The binder covers a mostly helical surface on the ATP-cone domain of the transcriptional repressor NrdR from Burkholderia mallei, where hydrophobic and aromatic side chains lie among lysines and arginines.

The target sequence is PAVVKKDGSRTEFDRRKIVASMQLALRKRPVAADAIDAAVARIEYQLLASGEREVRSEKLGELVMNELRQLDTIAYVRFASVYRRFEDVSE

The starting design, a minibinder of 89 residues, is GKVSDEELEEFAEKTGSVEELVKLAGETIKELKDKGKFDDEEEKILVAITRAWVEDEEPTEEQEEKADEIWDKKVLPVVEEEAKKLAAQ

Predicted starting complex, target first:
Amino acid sequence: PAVVKKDGSRTEFDRRKIVASMQLALRKRPVAADAIDAAVARIEYQLLASGEREVRSEKLGELVMNELRQLDTIAYVRFASVYRRFEDVSE
Amino acid sequence: GKVSDEELEEFAEKTGSVEELVKLAGETIKELKDKGKFDDEEEKILVAITRAWVEDEEPTEEQEEKADEIWDKKVLPVVEEEAKKLAAQ
């Protein structure tokens, strides 16, 4: 499906880029590449199961945070503390 | 020294959730800004890296290195100290 950003711009969902982004978030953390691949596959499956042709970037962000929470507590804390704080303030 | 993952996980168990660690980290960032130890450019770097992680955009190597430095040097040590204090109560 396409990922629609807040500014209305669109990009195609590319699991390789999501994997790289999660690897960056989990850098220095004891999380195997296979676990990251499985997490991205779950995100991809949820998007396909929804049947929607587009997904908002905010929804994708929540899916990524949910997977990070399960993979590594520290990576989740690092990510979520910034993401949720600035999401709330940007209004 | 540096607090291990085990100590942060113990904090989460004592307080009942990882979400309290997220809240503590966010409050730490705010406190550092209020004290002038964390400037607007550092905040912008953390926000940009966080959005790159979810919007499948690639950050520059400079952004990656700076974000890691900010977290490791400024934010996480304070979070770890506060978590230790709360776990010891």

All structures and binding outcomes here are computed, and none has been checked by experiment. Each variant makes replacements in the parent sequence, meaning the best binder so far.

## Position 22

Is V22F favourable or unfavourable for binding? It is predicted to be unfavourable, so valine stays. In the binder's second helix, Val22 nestles against target Tyr76, Val77, Ala80 and Ser81. The variant cannot be placed reliably on the target, so its contacts are unknown, but the ring may be too large for this spot.

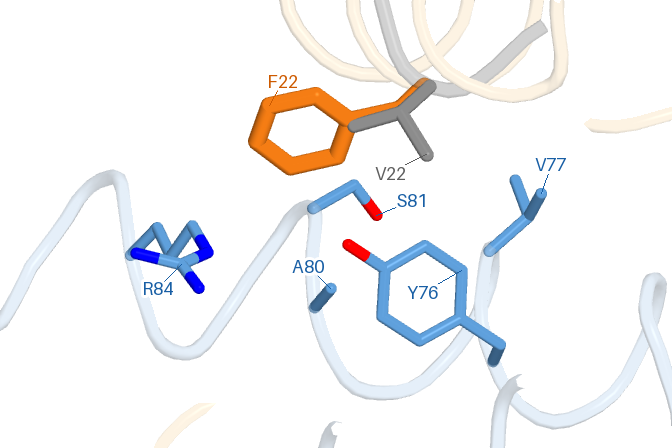
V22F is shown near target Tyr76, Val77, Ala80 and Ser81, with the old side chain gray, the new one orange and target residues blue. Each close-up shows one of several predicted models, with close polar atoms joined by dashes; a bond that most other predictions lack is treated as absent in the text.

## Positions 57 and 68

Does E57Y/D68E bind less or more avidly than the parent sequence? About equally avidly, by prediction, and it is not kept. Binder loop position 57 goes from no lasting contact to grazing target Lys17. In helix 4, binder Asp68 forms salt bridges with target Arg27 and Arg78, while the longer glutamate pairs with Arg27 and Lys28, plausibly an even trade.

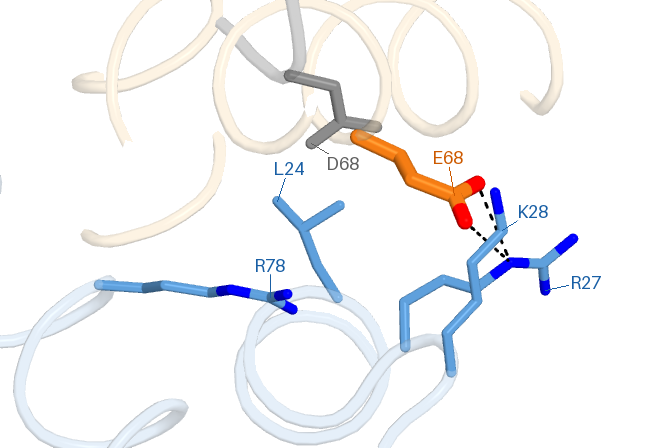
D68E is shown with target Arg27, Lys28 and Arg78.

## Position 26

How does G26H change binding? It leaves predicted binding much as it is, and glycine remains. Gly26, in binder helix 2, hardly reaches target Ser81 and Arg85. Histidine rests on both and hydrogen-bonds to the Ser81 backbone. Losses elsewhere, including the salt bridge from binder Glu19 to target Arg84, may cancel that gain.

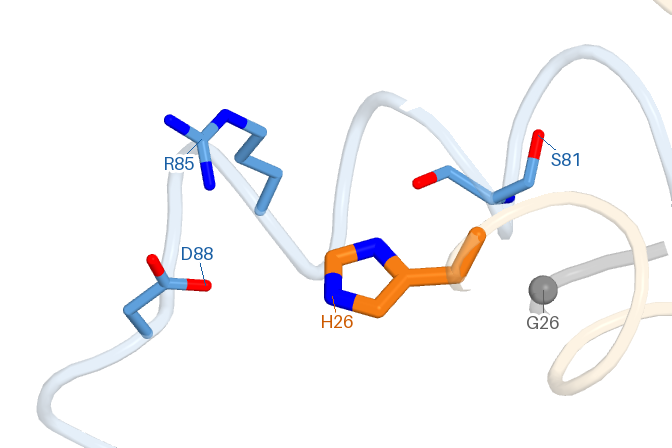
G26H is shown with target Ser81 and Arg85.

## Position 52

Is A52P a favourable replacement? The prediction says it is, and this variant becomes the parent sequence. In the binder loop after helix 3, Ala52 only brushes target Ser21, whereas proline sits against both Ser21 and Lys17. Its binder neighbours gain hydrogen bonds, Arg51 to the backbone of target Tyr83 and Trp53 to target Ser57. Proline restricts backbone motion, so it may hold the loop in a shape that fits.

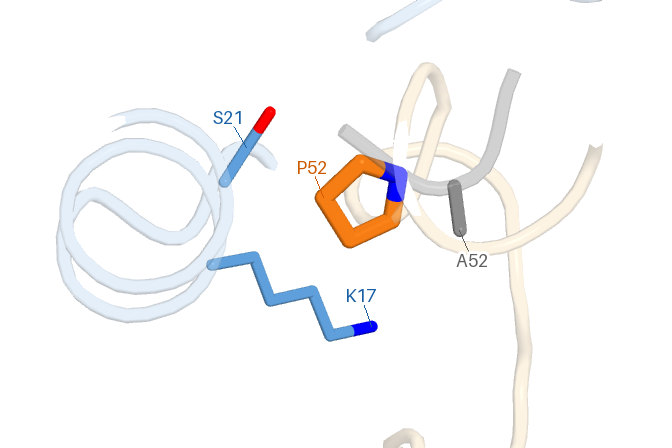
A52P is shown with target Lys17 and Ser21.

## Position 71

Would you expect W71Y to bind less or more avidly? It is modelled as binding more avidly and is carried forward. In binder helix 4, tryptophan lies against target Val77 and Arg78. Tyrosine meets target Arg78 and Val82 and adds a hydrogen bond to Ser81. A smaller ring with a hydroxyl may suit this partly polar patch, though a new salt bridge from binder Asp5 to target Arg78 could also contribute.

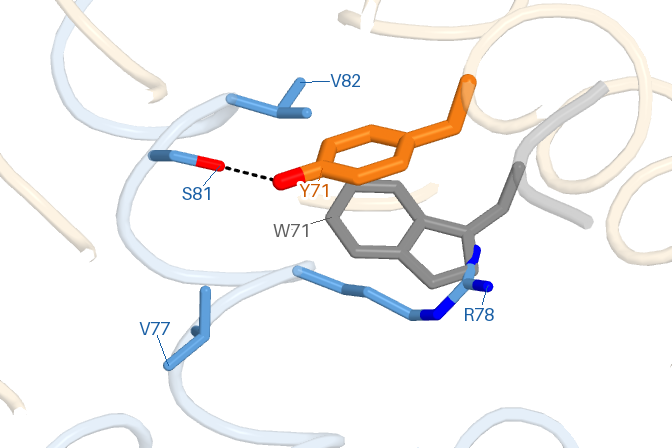
W71Y is shown with target Val77, Arg78, Ser81 and Val82.

## Positions 18, 47, 55 and 64

What does V18T/V47I/E55D/E64Y do to binding? Computed binding is about unchanged, so the parent sequence stands. Binder Thr18 still touches target Thr73 and Tyr76, and binder Ile47 still touches target Phe86. In the binder's loop, Asp55 loses a backbone hydrogen bond to target Lys17, while Tyr64 in helix 4 gains a hydrogen bond to target Ser21. These modest changes may balance out.

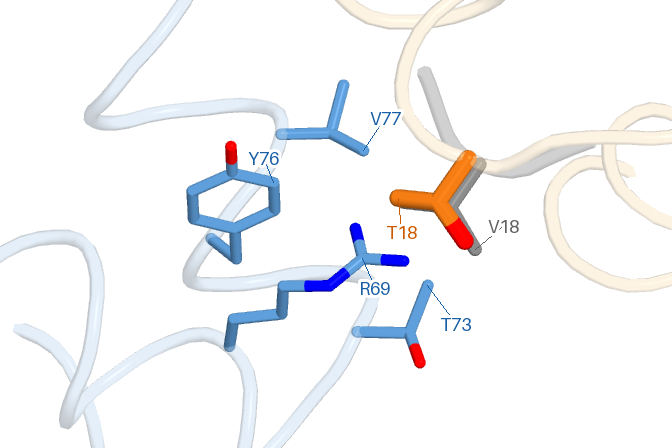
V18T is shown with target Thr73 and Tyr76.

## Position 19

Does E19K favour or disfavour binding? It disfavours predicted binding and is dropped. Glu19, in binder helix 2, forms a salt bridge with target Arg69 and both leans on and hydrogen-bonds to target Tyr76. Lysine loses all of this and merely skims Arg69. The likely lesson is that this position needs a negative charge opposite the arginine.

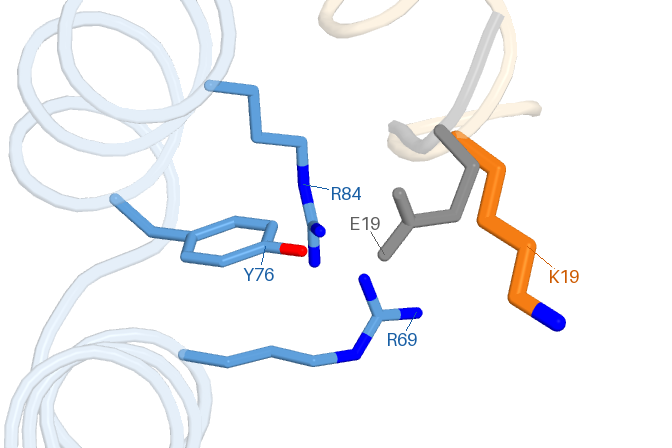
E19K is shown with target Arg69, Tyr76 and Arg84.

## Positions 29, 58, 59 and 65

Is I29W/E58Y/P59V/E65Y a less or more avid binder? It is predicted to be slightly less avid and is set aside. Binder Trp29, in helix 2, gains a hydrogen bond to target Ser81 but leaves Arg85. Binder Tyr58, in the loop, adds hydrogen bonds to target Asp14 and Arg16, and binder Tyr65 loses a faint contact with target Arg27. Binder Val59 gives up proline's hold on target Ala20, Ser21 and Leu24. That loss may outweigh the new bonds, but no replacement is tested alone.

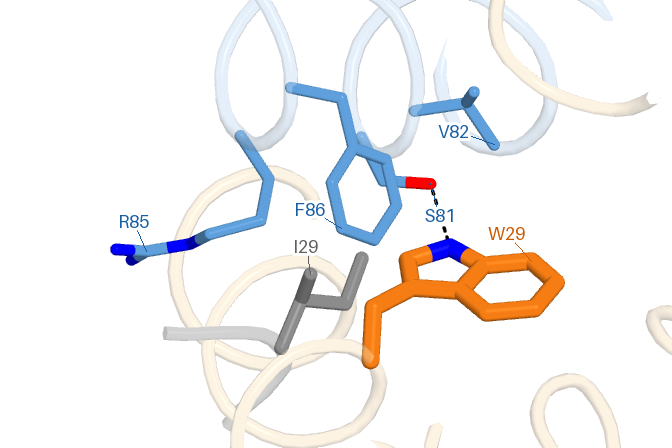
I29W is shown with target Ser81, Val82, Arg85 and Phe86.

## Positions 5 and 29

How does binding respond to D5A/I29L? The pair erodes modelled binding and is not adopted. In binder helix 1, Asp5 forms salt bridges with target Arg29 and Arg78, while alanine retains only the contact with Ile74. At binder position 29, leucine keeps target Ser81, Val82 and Arg85 but loses Phe86. Either loss could be responsible.

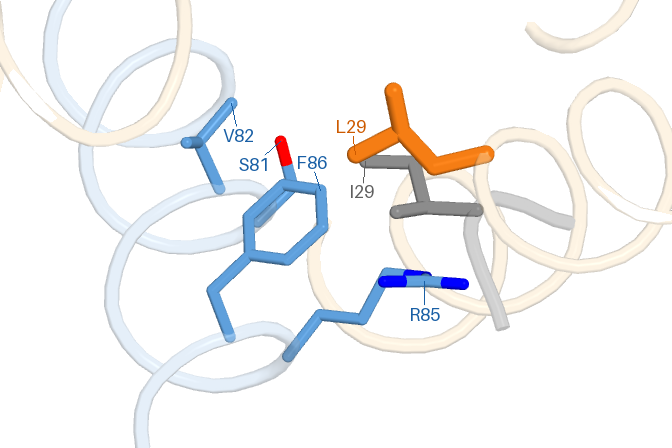
I29L is shown with target Ser81, Val82, Arg85 and Phe86.

## Positions 2, 25, 33 and 64

Is K2W/A25L/K33M/E64Y favourable or unfavourable? It is strongly unfavourable in the prediction, and the parent sequence stays. Where contact was slight, binder Trp2 now lies on target Arg27, Lys28 and Arg78, and binder Leu25 on target Val77 and Ser81. Binder Tyr64 adds a backbone hydrogen bond to target Arg27. However, binder Met33 loses lysine's hydrogen bond to the target Arg85 backbone, and helix 1 loses salt bridges to target Arg29 and Arg78. The added bulk may displace existing contacts, though the blame cannot be assigned to one replacement.

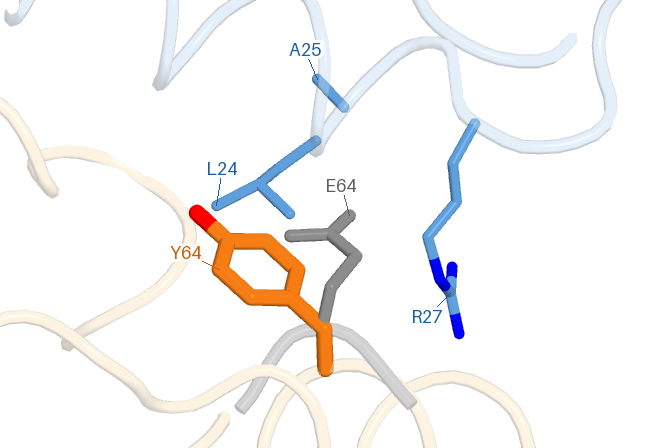
E64Y is shown with target Leu24, Ala25 and Arg27.

## Position 38

Does F38W hold the target less or more avidly? Less avidly, as computed, so phenylalanine is retained. From a binder loop, Phe38 rests against target Phe86, which tryptophan scarcely reaches. Hydrogen bonds from binder Gly26 and Lys33 to target Arg85 also disappear, suggesting that the larger ring unsettles this region.

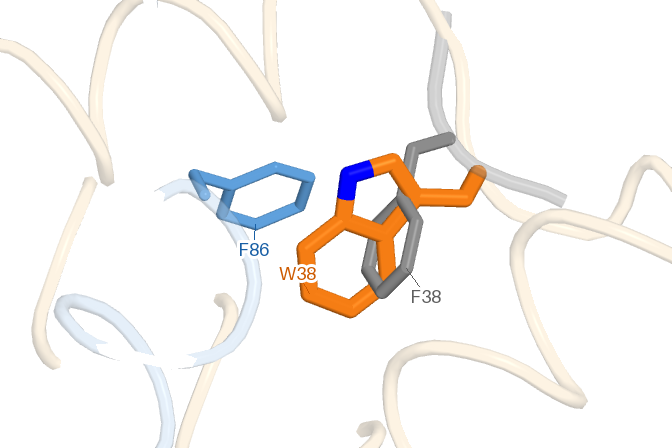
F38W is shown with target Phe86.

## Positions 5, 49, 71 and 78

What effect does D5A/I49A/Y71W/V78L have? It boosts predicted binding slightly, and all four replacements enter the parent sequence. Binder Ala5 again forfeits its salt bridges, and binder Trp71 returns to target Val77 and Arg78 without the hydrogen bond to Ser81. Binder position 49 stays marginal, and position 78 has no stable contact before or after.

These local contacts do not explain the gain. It may arise elsewhere, as binder Glu43 pairs with target Arg85 and binder Thr50 and Trp53 engage target Ser21. The result does not show that tryptophan alone beats tyrosine.

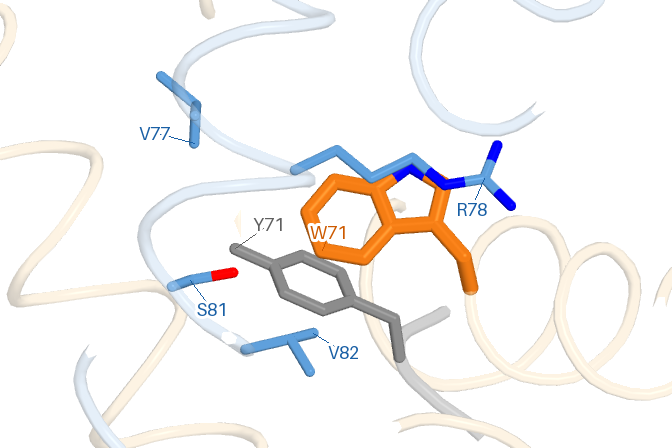
Y71W is shown with target Val77, Arg78, Ser81 and Val82.

## Position 5

Is A5M favourable for binding? It is expected to be unfavourable, so alanine stays. Methionine in binder helix 1 keeps the contact with target Ile74 and also reaches Arg29, but cannot pair with its charge. Elsewhere, binder Glu64 loses its salt bridge to target Arg27, and binder Asp68 switches from target Lys28 to Arg27. That rearrangement may cost more than the added contact provides.

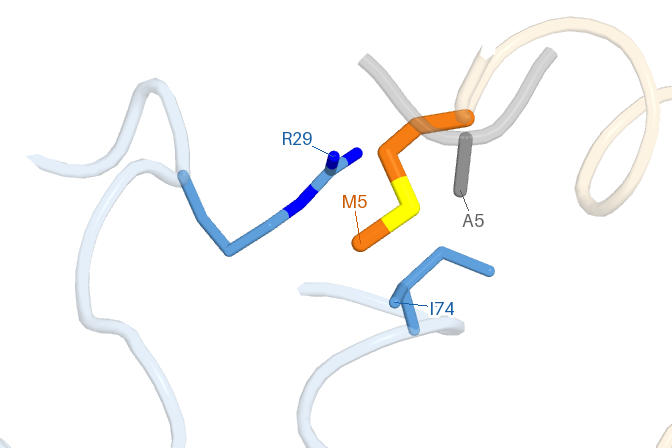
A5M is shown with target Arg29 and Ile74.

## Positions 29 and 74

Will I29L/K74L bind less or more avidly than the parent sequence? More avidly, according to the prediction, and both replacements are kept. Binder Ile29 touches target Ser81 and Arg85, whereas leucine touches Ser81 and the hydrophobic Val82. Binder position 74, in helix 4, makes no persistent contact either way. Since I29L also appears in a variant that fares worse, the benefit may depend on the surrounding sequence or on an indirect effect of K74L.

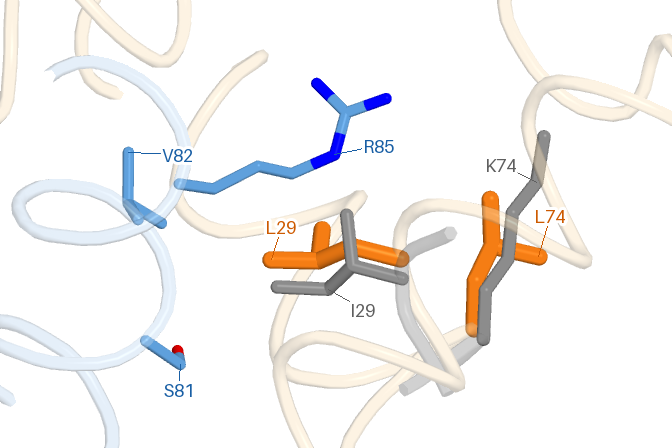
I29L/K74L is shown with target Ser81, Val82 and Arg85.

## What the target wants

The best design carries D5A/I29L/I49A/A52P/K74L/V78L, with position 71 back at tryptophan. Its predicted binding is far better than that of the starting design, although confidence in the modelled interface is moderate.

Its sequence is GKVSAEELEEFAEKTGSVEELVKLAGETLKELKDKGKFDDEEEKILVAATRPWVEDEEPTEEQEEKADEIWDKLVLPLVEEEAKKLAAQ

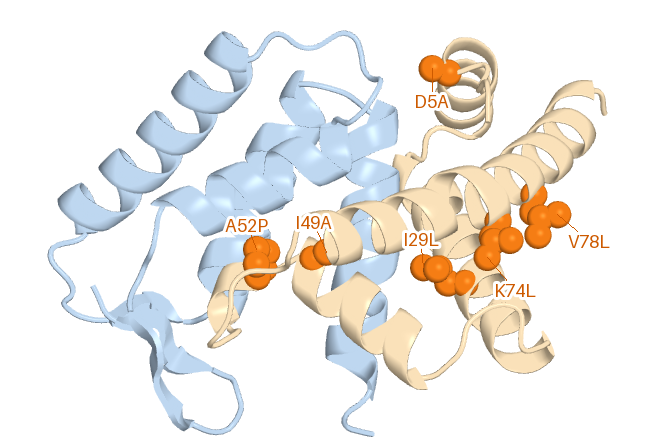
The final complex is shown with the target pale blue, the binder pale orange and side chains that differ from the start as orange spheres.

The predictions favour hydrophobic side chains along the target stretch from Thr73 to Phe86, supplied by binder Leu8, Val18, Leu21, Val22, Leu29, Leu46 and Val47, with an aromatic ring at 71. In the binder loop they favour proline at 52, beside a Trp53 that lies among target Ile18, Leu60, Val64 and Phe79. Acidic binder residues meet the target's positive charges, notably Glu19 opposite target Arg69 and Arg84, along with binder Glu43, Glu58, Glu64, Asp68 and Asp72. Many of these roles are inferred from contacts alone.

On the binder, the predictions argue against a positive charge at 19 and against larger side chains such as phenylalanine at 22, tryptophan at 38 or methionine at 5. They favour judging each replacement across the whole interface, because a new local contact often comes with a loss elsewhere.